# Designing a minibinder for a Gp49 family protein

The target, a Gp49 family protein from Neobacillus cucumis: MRVYQVKGTSNKVELLEMMGNGKVKVRDLYTNEVIEIPQSAFQMAFEPASLSVEDYKKIKEPEWTSQSSRMEAESVLEKSHMEIVELFGNCTIVAVQLHNGYVLVESYICNDSSEYNRDQNVQQCLEQIKKKIFDLETYKLQSANLQELE

The starting 94-residue minibinder: GKLKKFKKTEIDEDDGVTVTVYANFNPDNTLTLLIFFEDDDDDDDDDDDAALLLTIDKDGKELRSEENSKNLKKHEKLIRKIIKKYFKIFLKQQ

Structure prediction before any mutation:
Amino acid sequence: MRVYQVKGTSNKVELLEMMGNGKVKVRDLYTNEVIEIPQSAFQMAFEPASLSVEDYKKIKEPEWTSQSSRMEAESVLEKSHMEIVELFGNCTIVAVQLHNGYVLVESYICNDSSEYNRDQNVQQCLEQIKKKIFDLETYKLQSANLQELE
Amino acid sequence: GKLKKFKKTEIDEDDGVTVTVYANFNPDNTLTLLIFFEDDDDDDDDDDDAALLLTIDKDGKELRSEENSKNLKKHEKLIRKIIKKYFKIFLKQQ
């Protein structure tokens, strides 16, 4: 989760997407409201931030079915390194190394080799990897909520 | 004390200019305003986008004032109206 705050405040947002129209899409962590901000305004008014234990008690968790959660998983995947391996004429393996070095692996085995399609198999693997990315982000949020202040 | 609010407000005052205001009533009894202007006449003209980040204490003293564009001067009258509006609301919330 890419967390920013408005300078001089404790209002925190998640950076969802650098849109291609010169705007930035963010999610307010306390209301789940999605807002669009001009990129120059975002760069001027926002600064990188981290979440405290008190923040985790107040913020809302993203839901997998929301468009913002799917876009976040896609954004993480786009910044990742990917390796594709094909074996035995019927198996596609996709390995993705996330920005933080964590590795996710999925495979697809086509029982009918006449229907083997590498690009389709890769996309099916990537969909499962995106689901795992979302699950990891959810686990991270839940783990931080259980953390005591030291 | 612990209320922290980030409010989105859209104000469209002139043809072709969209104004968005985010106001936050900070726990230290200050008002932060993020104001940005979007002109819809040109597709890729970044010079038309303007933004102001402003923090004011309860006495009206500016603690922070940051801007990303020289284009704020053409919006000076509207900016003053916005500051007056939200400062009045801020004082009522004390």

The target's site combines nonpolar residues (V6, I35, I37, P38, F46), a loop spanning K7 to N11, and a helical patch (S40, A41, M44, A45). The binder faces it mainly with its strands. All structures here are models, and all binding outcomes are predicted, not measured.

Each mutant is built on and compared with the baseline, the best design so far. Mutations always belong to the binder.

## The binder's sheet

K4->L is flagged as probably neutral for predicted affinity. This first-strand lysine only grazes target N11, and leucine makes no lasting contact, so little is at stake. The baseline stays.

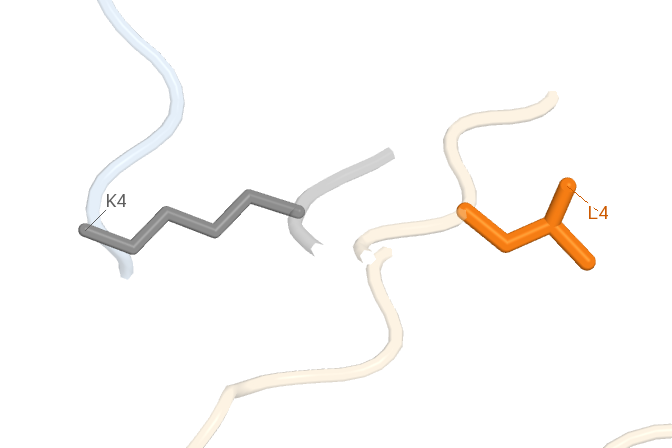
K4->L, with the old binder overlaid on the new pose and no target residue near enough to draw (close-ups show old side chains gray, new ones orange and target residues blue). Dashes in these pictures mark polar contacts in a single prediction; some don't hold up in repeat predictions, and the text doesn't count them.

Given F6->Y and L34->Y, predicted binding drops sharply. F6 rests against target V6 and N11, and L34, in the third strand, against target A45 and F46. The mutant has no reliable pose and is discarded. Added hydroxyls or bulk may suit these largely nonpolar contacts poorly.

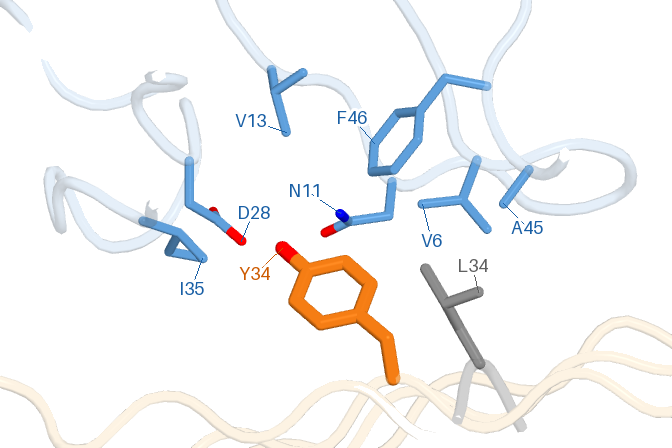
L34->Y amid target V6, I35, A45 and F46.

Y22->I seems to help modelled binding and gives a new baseline. The second-strand tyrosine lies against target I35, whereas isoleucine only brushes I35 and N11. Binder N26 gains contact with target T9, but the contacts offer no clear explanation for the improvement.

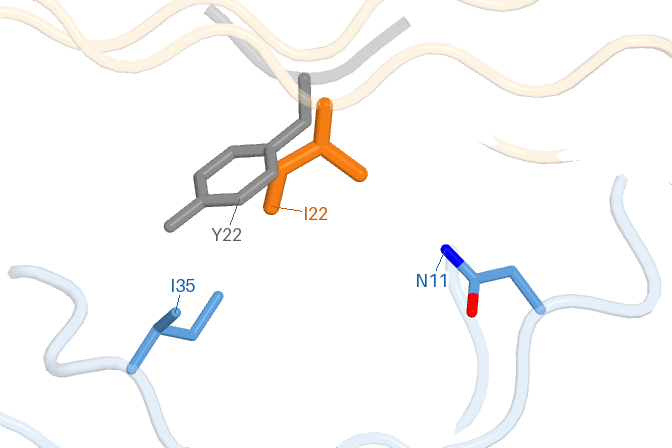
Y22->I beside target N11 and I35.

The predicted outcome of F36->K with A51->I is a large loss. Third-strand F36 covers target I37 and P38, and fourth-strand A51 meets target A41. No dependable pose remains, and the pair is dropped. Charge on a nonpolar patch or crowding at the helix could be responsible.

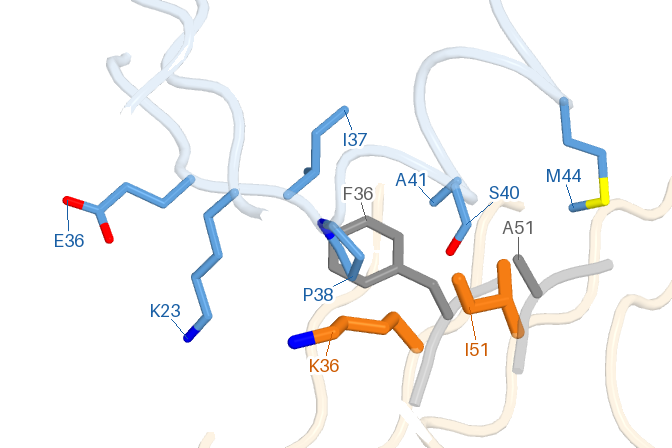
F36->K and A51->I near target I37, P38 and A41.

## Facing the target's helical patch

With N68->F, expected binding goes down. The loop asparagine hydrogen-bonds to target S40 and leans on M44, while phenylalanine merely touches S40. The ring cannot replace that hydrogen bond, which probably explains the cost. N68 stays.

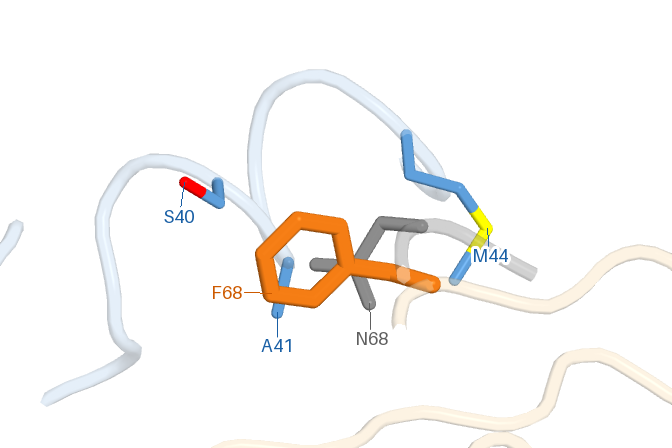
N68->F beside target S40, A41 and M44.

## Around target I35 and P38

K7->Y, I22->Y and D39->S are flagged for a predicted affinity loss. First-strand position 7 gains contact with target I35, and Y22 meets target V6 and hydrogen-bonds to N11. Loop position 39 stays out of contact, and binder N26 leaves target T9. New contacts evidently do not guarantee a better design, and the baseline stands.

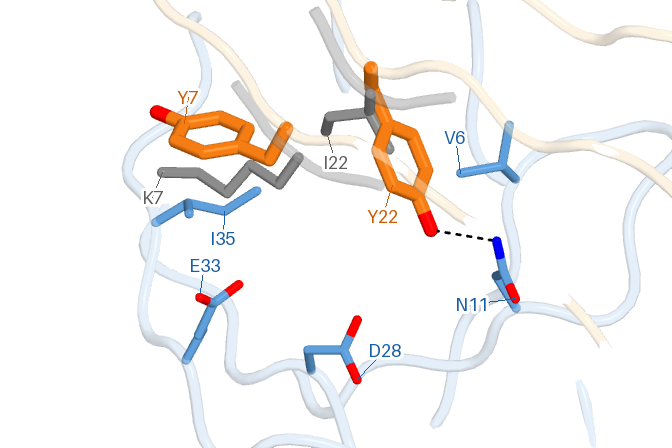
I22->Y and K7->Y near target V6, N11 and I35.

Given F36->P and R64->H, modelled binding falls. Proline keeps target P38 but loses I37, although binder I22 now reaches it. In the fifth strand, histidine gives up arginine's faint contact with target K7 and G8. Proline lacks a backbone NH and may also disturb its strand. Neither mutation is kept.

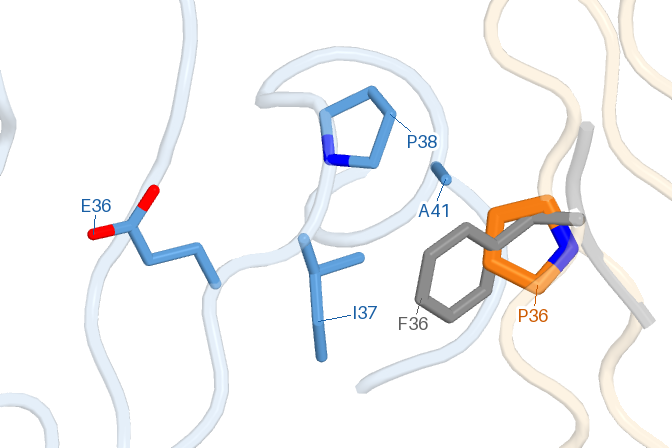
F36->P beside target I37 and P38.

K5->S with I22->Y appears to hurt predicted binding badly. First-strand serine hydrogen-bonds to target N11, where lysine has no steady partner, and tyrosine settles against target I35. Binder N26 again loses target T9, but the contacts hardly explain so large a fall. The pair is set aside.

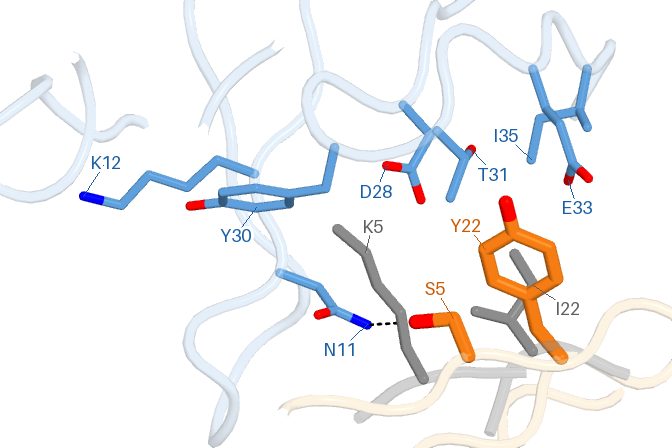
I22->Y and K5->S near target N11, D28 and I35.

## Across the middle of the sheet

For N26->Q with L53->A, the computed outcome is a large loss. Second-strand N26 touches target T9, while fourth-strand L53 spans target K7, M44 and A45. The mutant cannot be placed with confidence and is dropped. Shortening the leucine may leave a gap, though glutamine could contribute too.

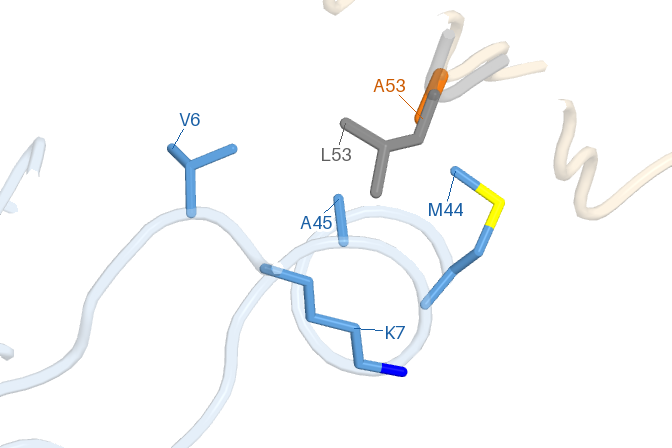
L53->A opposite target V6, K7, M44 and A45.

With K5->S, I22->Y and F36->W, predicted binding goes up, and this mutant becomes the baseline. Tryptophan keeps phenylalanine's contacts with target I37 and P38 and extends to I35. S5 now hydrogen-bonds to target D28, and Y22 bonds to D28 and N11 while nestling against V6, I35 and F46.

Only W36 distinguishes this mutant from the earlier K5->S and I22->Y pair, so it makes the difference in this background. Its broader ring plausibly seats the sheet so that both hydroxyls can reach target D28.

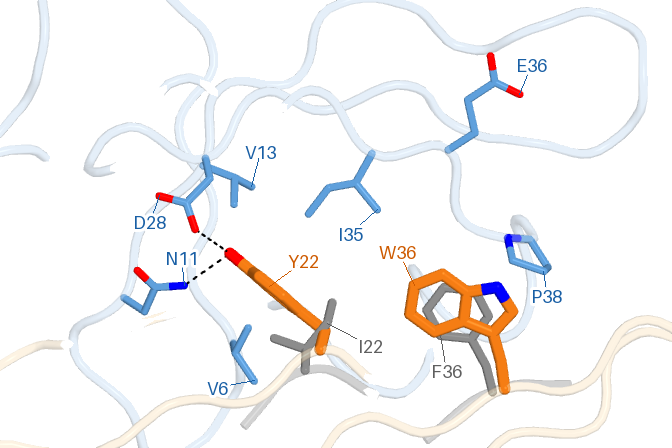
F36->W and I22->Y among target N11, D28, I35 and P38.

## The margins of the site

K7->N with N26->P is flagged for a large predicted affinity loss. In the current baseline, binder K7 lies along target E33 and I35, but asparagine keeps only I35. Proline loses target T9 and may distort the second strand, and binder W36 slips off I35. Both mutations are discarded.

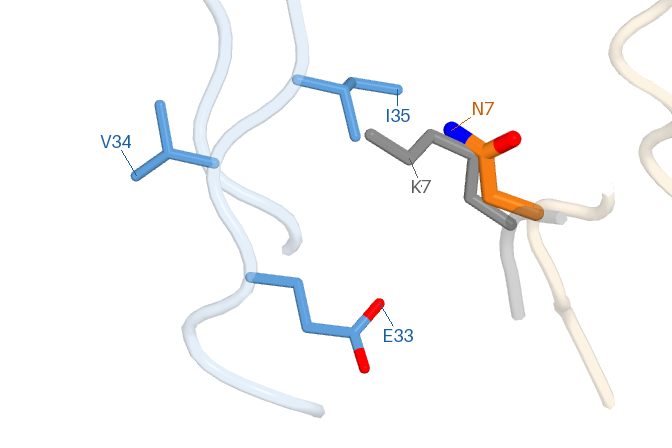
K7->N beside target E33, V34 and I35.

Given L53->A and N68->V, expected binding drops steeply. Alanine touches target M44 in place of K7 and A45. Valine stays against target S40 and M44 but cannot form the hydrogen bond. Both changes echo earlier losses at these positions, though their shares cannot be separated. The baseline holds.

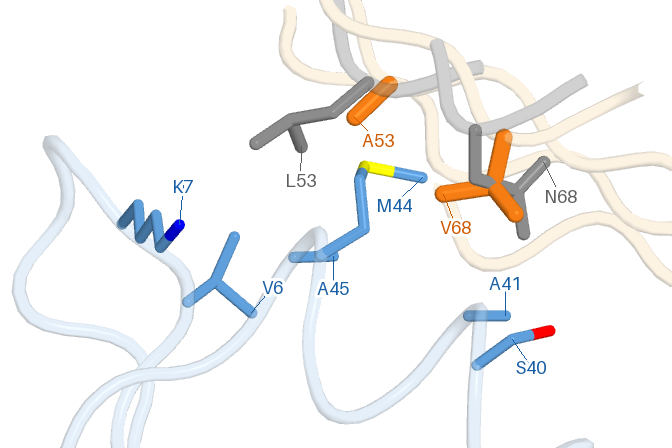
L53->A and N68->V facing target K7, S40, M44 and A45.

L3->M seems not to matter for modelled binding. This loop leucine touches target N11 and Y30, and methionine trades Y30 for S10. One flexible nonpolar side chain apparently serves about as well as the other, and L3 stays.

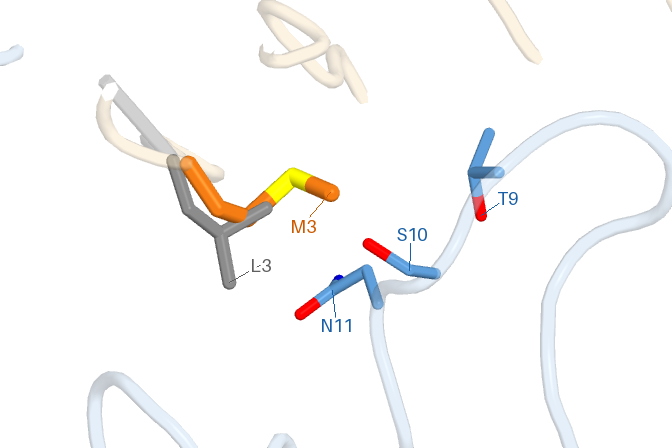
L3->M near target T9, S10 and N11, with the old binder overlaid on the new pose.

The predicted result of L3->H, A51->G and R64->G is a loss. Histidine keeps target Y30 but not N11. G51 gives up target A41 and just grazes M44, while G64 loses target K7. Glycines remove packing surface and tend to loosen strands, which may contribute. None is carried forward.

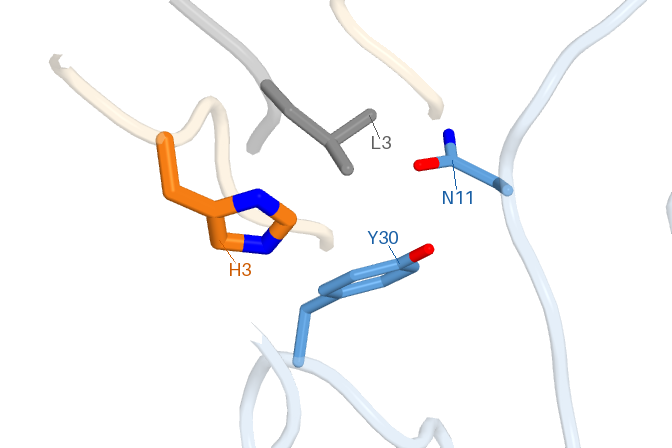
L3->H near target N11 and Y30, with the old binder overlaid on the new pose.

## Around target N11 and the nearby loop

With N24->L and H75->Y, computed binding goes up, and both enter the baseline. Second-strand asparagine hydrogen-bonds to target N11, whereas leucine gives up that bond and fits against V6, T9 and N11. Position 75, in the binder's helix, has no steady target contact either way. Broader nonpolar packing at 24 is the likelier cause, but it is not tested alone.

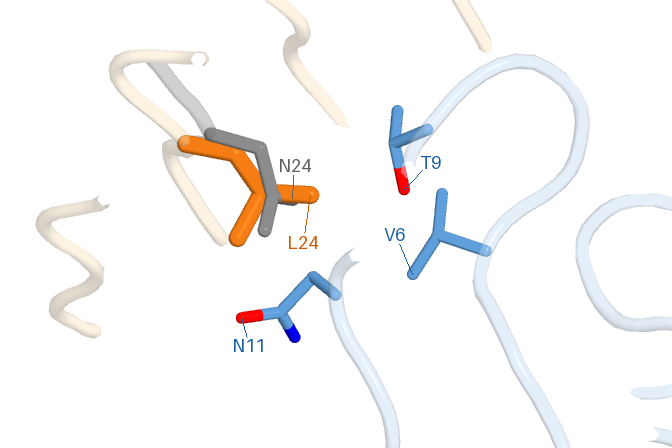
N24->L against target V6, T9 and N11.

S5->T, Y22->F and E67->K are flagged for a loss in predicted affinity. Threonine loses serine's hydrogen bond to target D28. Phenylalanine keeps target I35 but lacks the hydroxyl that bonds to N11 and D28. Fifth-strand position 67 only skims target M44 with either charge. The lost polar network is the probable cost, and the baseline is retained.

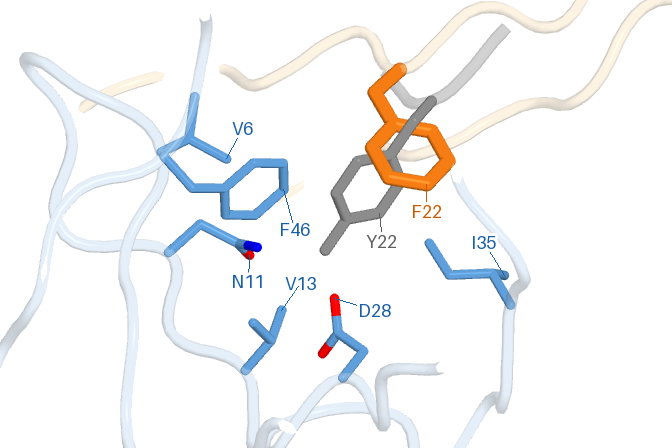
Y22->F near target N11, D28 and I35.

Given K7->D, E38->S and R64->L, modelled binding plunges. Position 7 loses its backbone hydrogen bond to target E33 and its contact with I35, and aspartate may repel that glutamate. In the third strand, serine forfeits E38's salt bridge to target K23. L64 reaches target K7, but the pose shifts and binder L3 loses its contacts. The mutant is discarded.

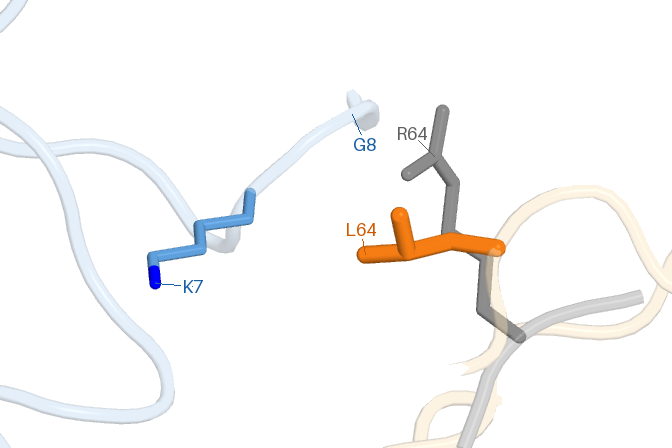
R64->L beside target K7 and G8.

## The resulting interface

The best design overall carries K5->S, N24->L, F36->W and H75->Y, with position 22 back at tyrosine. Its predicted binding is far better than the starting design's, and its interface is modelled with confidence.

Its sequence: GKLKSFKKTEIDEDDGVTVTVYALFNPDNTLTLLIWFEDDDDDDDDDDDAALLLTIDKDGKELRSEENSKNLKKYEKLIRKIIKKYFKIFLKQQ

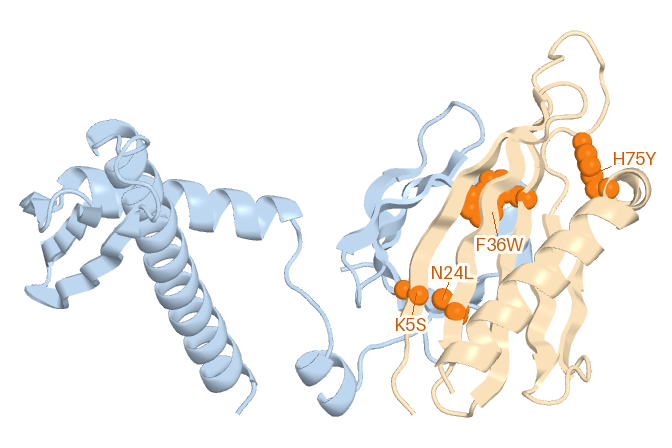
The final complex, with the target pale blue, the binder pale orange and side chains that differ from the start as orange spheres.

## What this target wants

The predictions favor a nonpolar center: a broad aromatic at binder position 36 over target I35, I37 and P38, with leucines at 24 (target V6 and T9), 34 (target A45 and F46) and 53 (target M44 and A45). Small A51 fits against target A41.

Around that center, they favor well-placed polar groups. Binder S5 and Y22 bond to target D28, though this pairing pays off only alongside W36. Binder N68 bonds to target S40, and binder K7 lies beside target E33. Binder E38 and E66 pair with target K23 and K7, respectively. Leucine or methionine suits binder position 3.

The predictions disfavor phenylalanine at 68 and, on evidence from combined mutations, tyrosines at 6 and 34, lysine at 36, alanine at 53, prolines or glycines in the contacting strands, and removal of the polar contacts around the rim.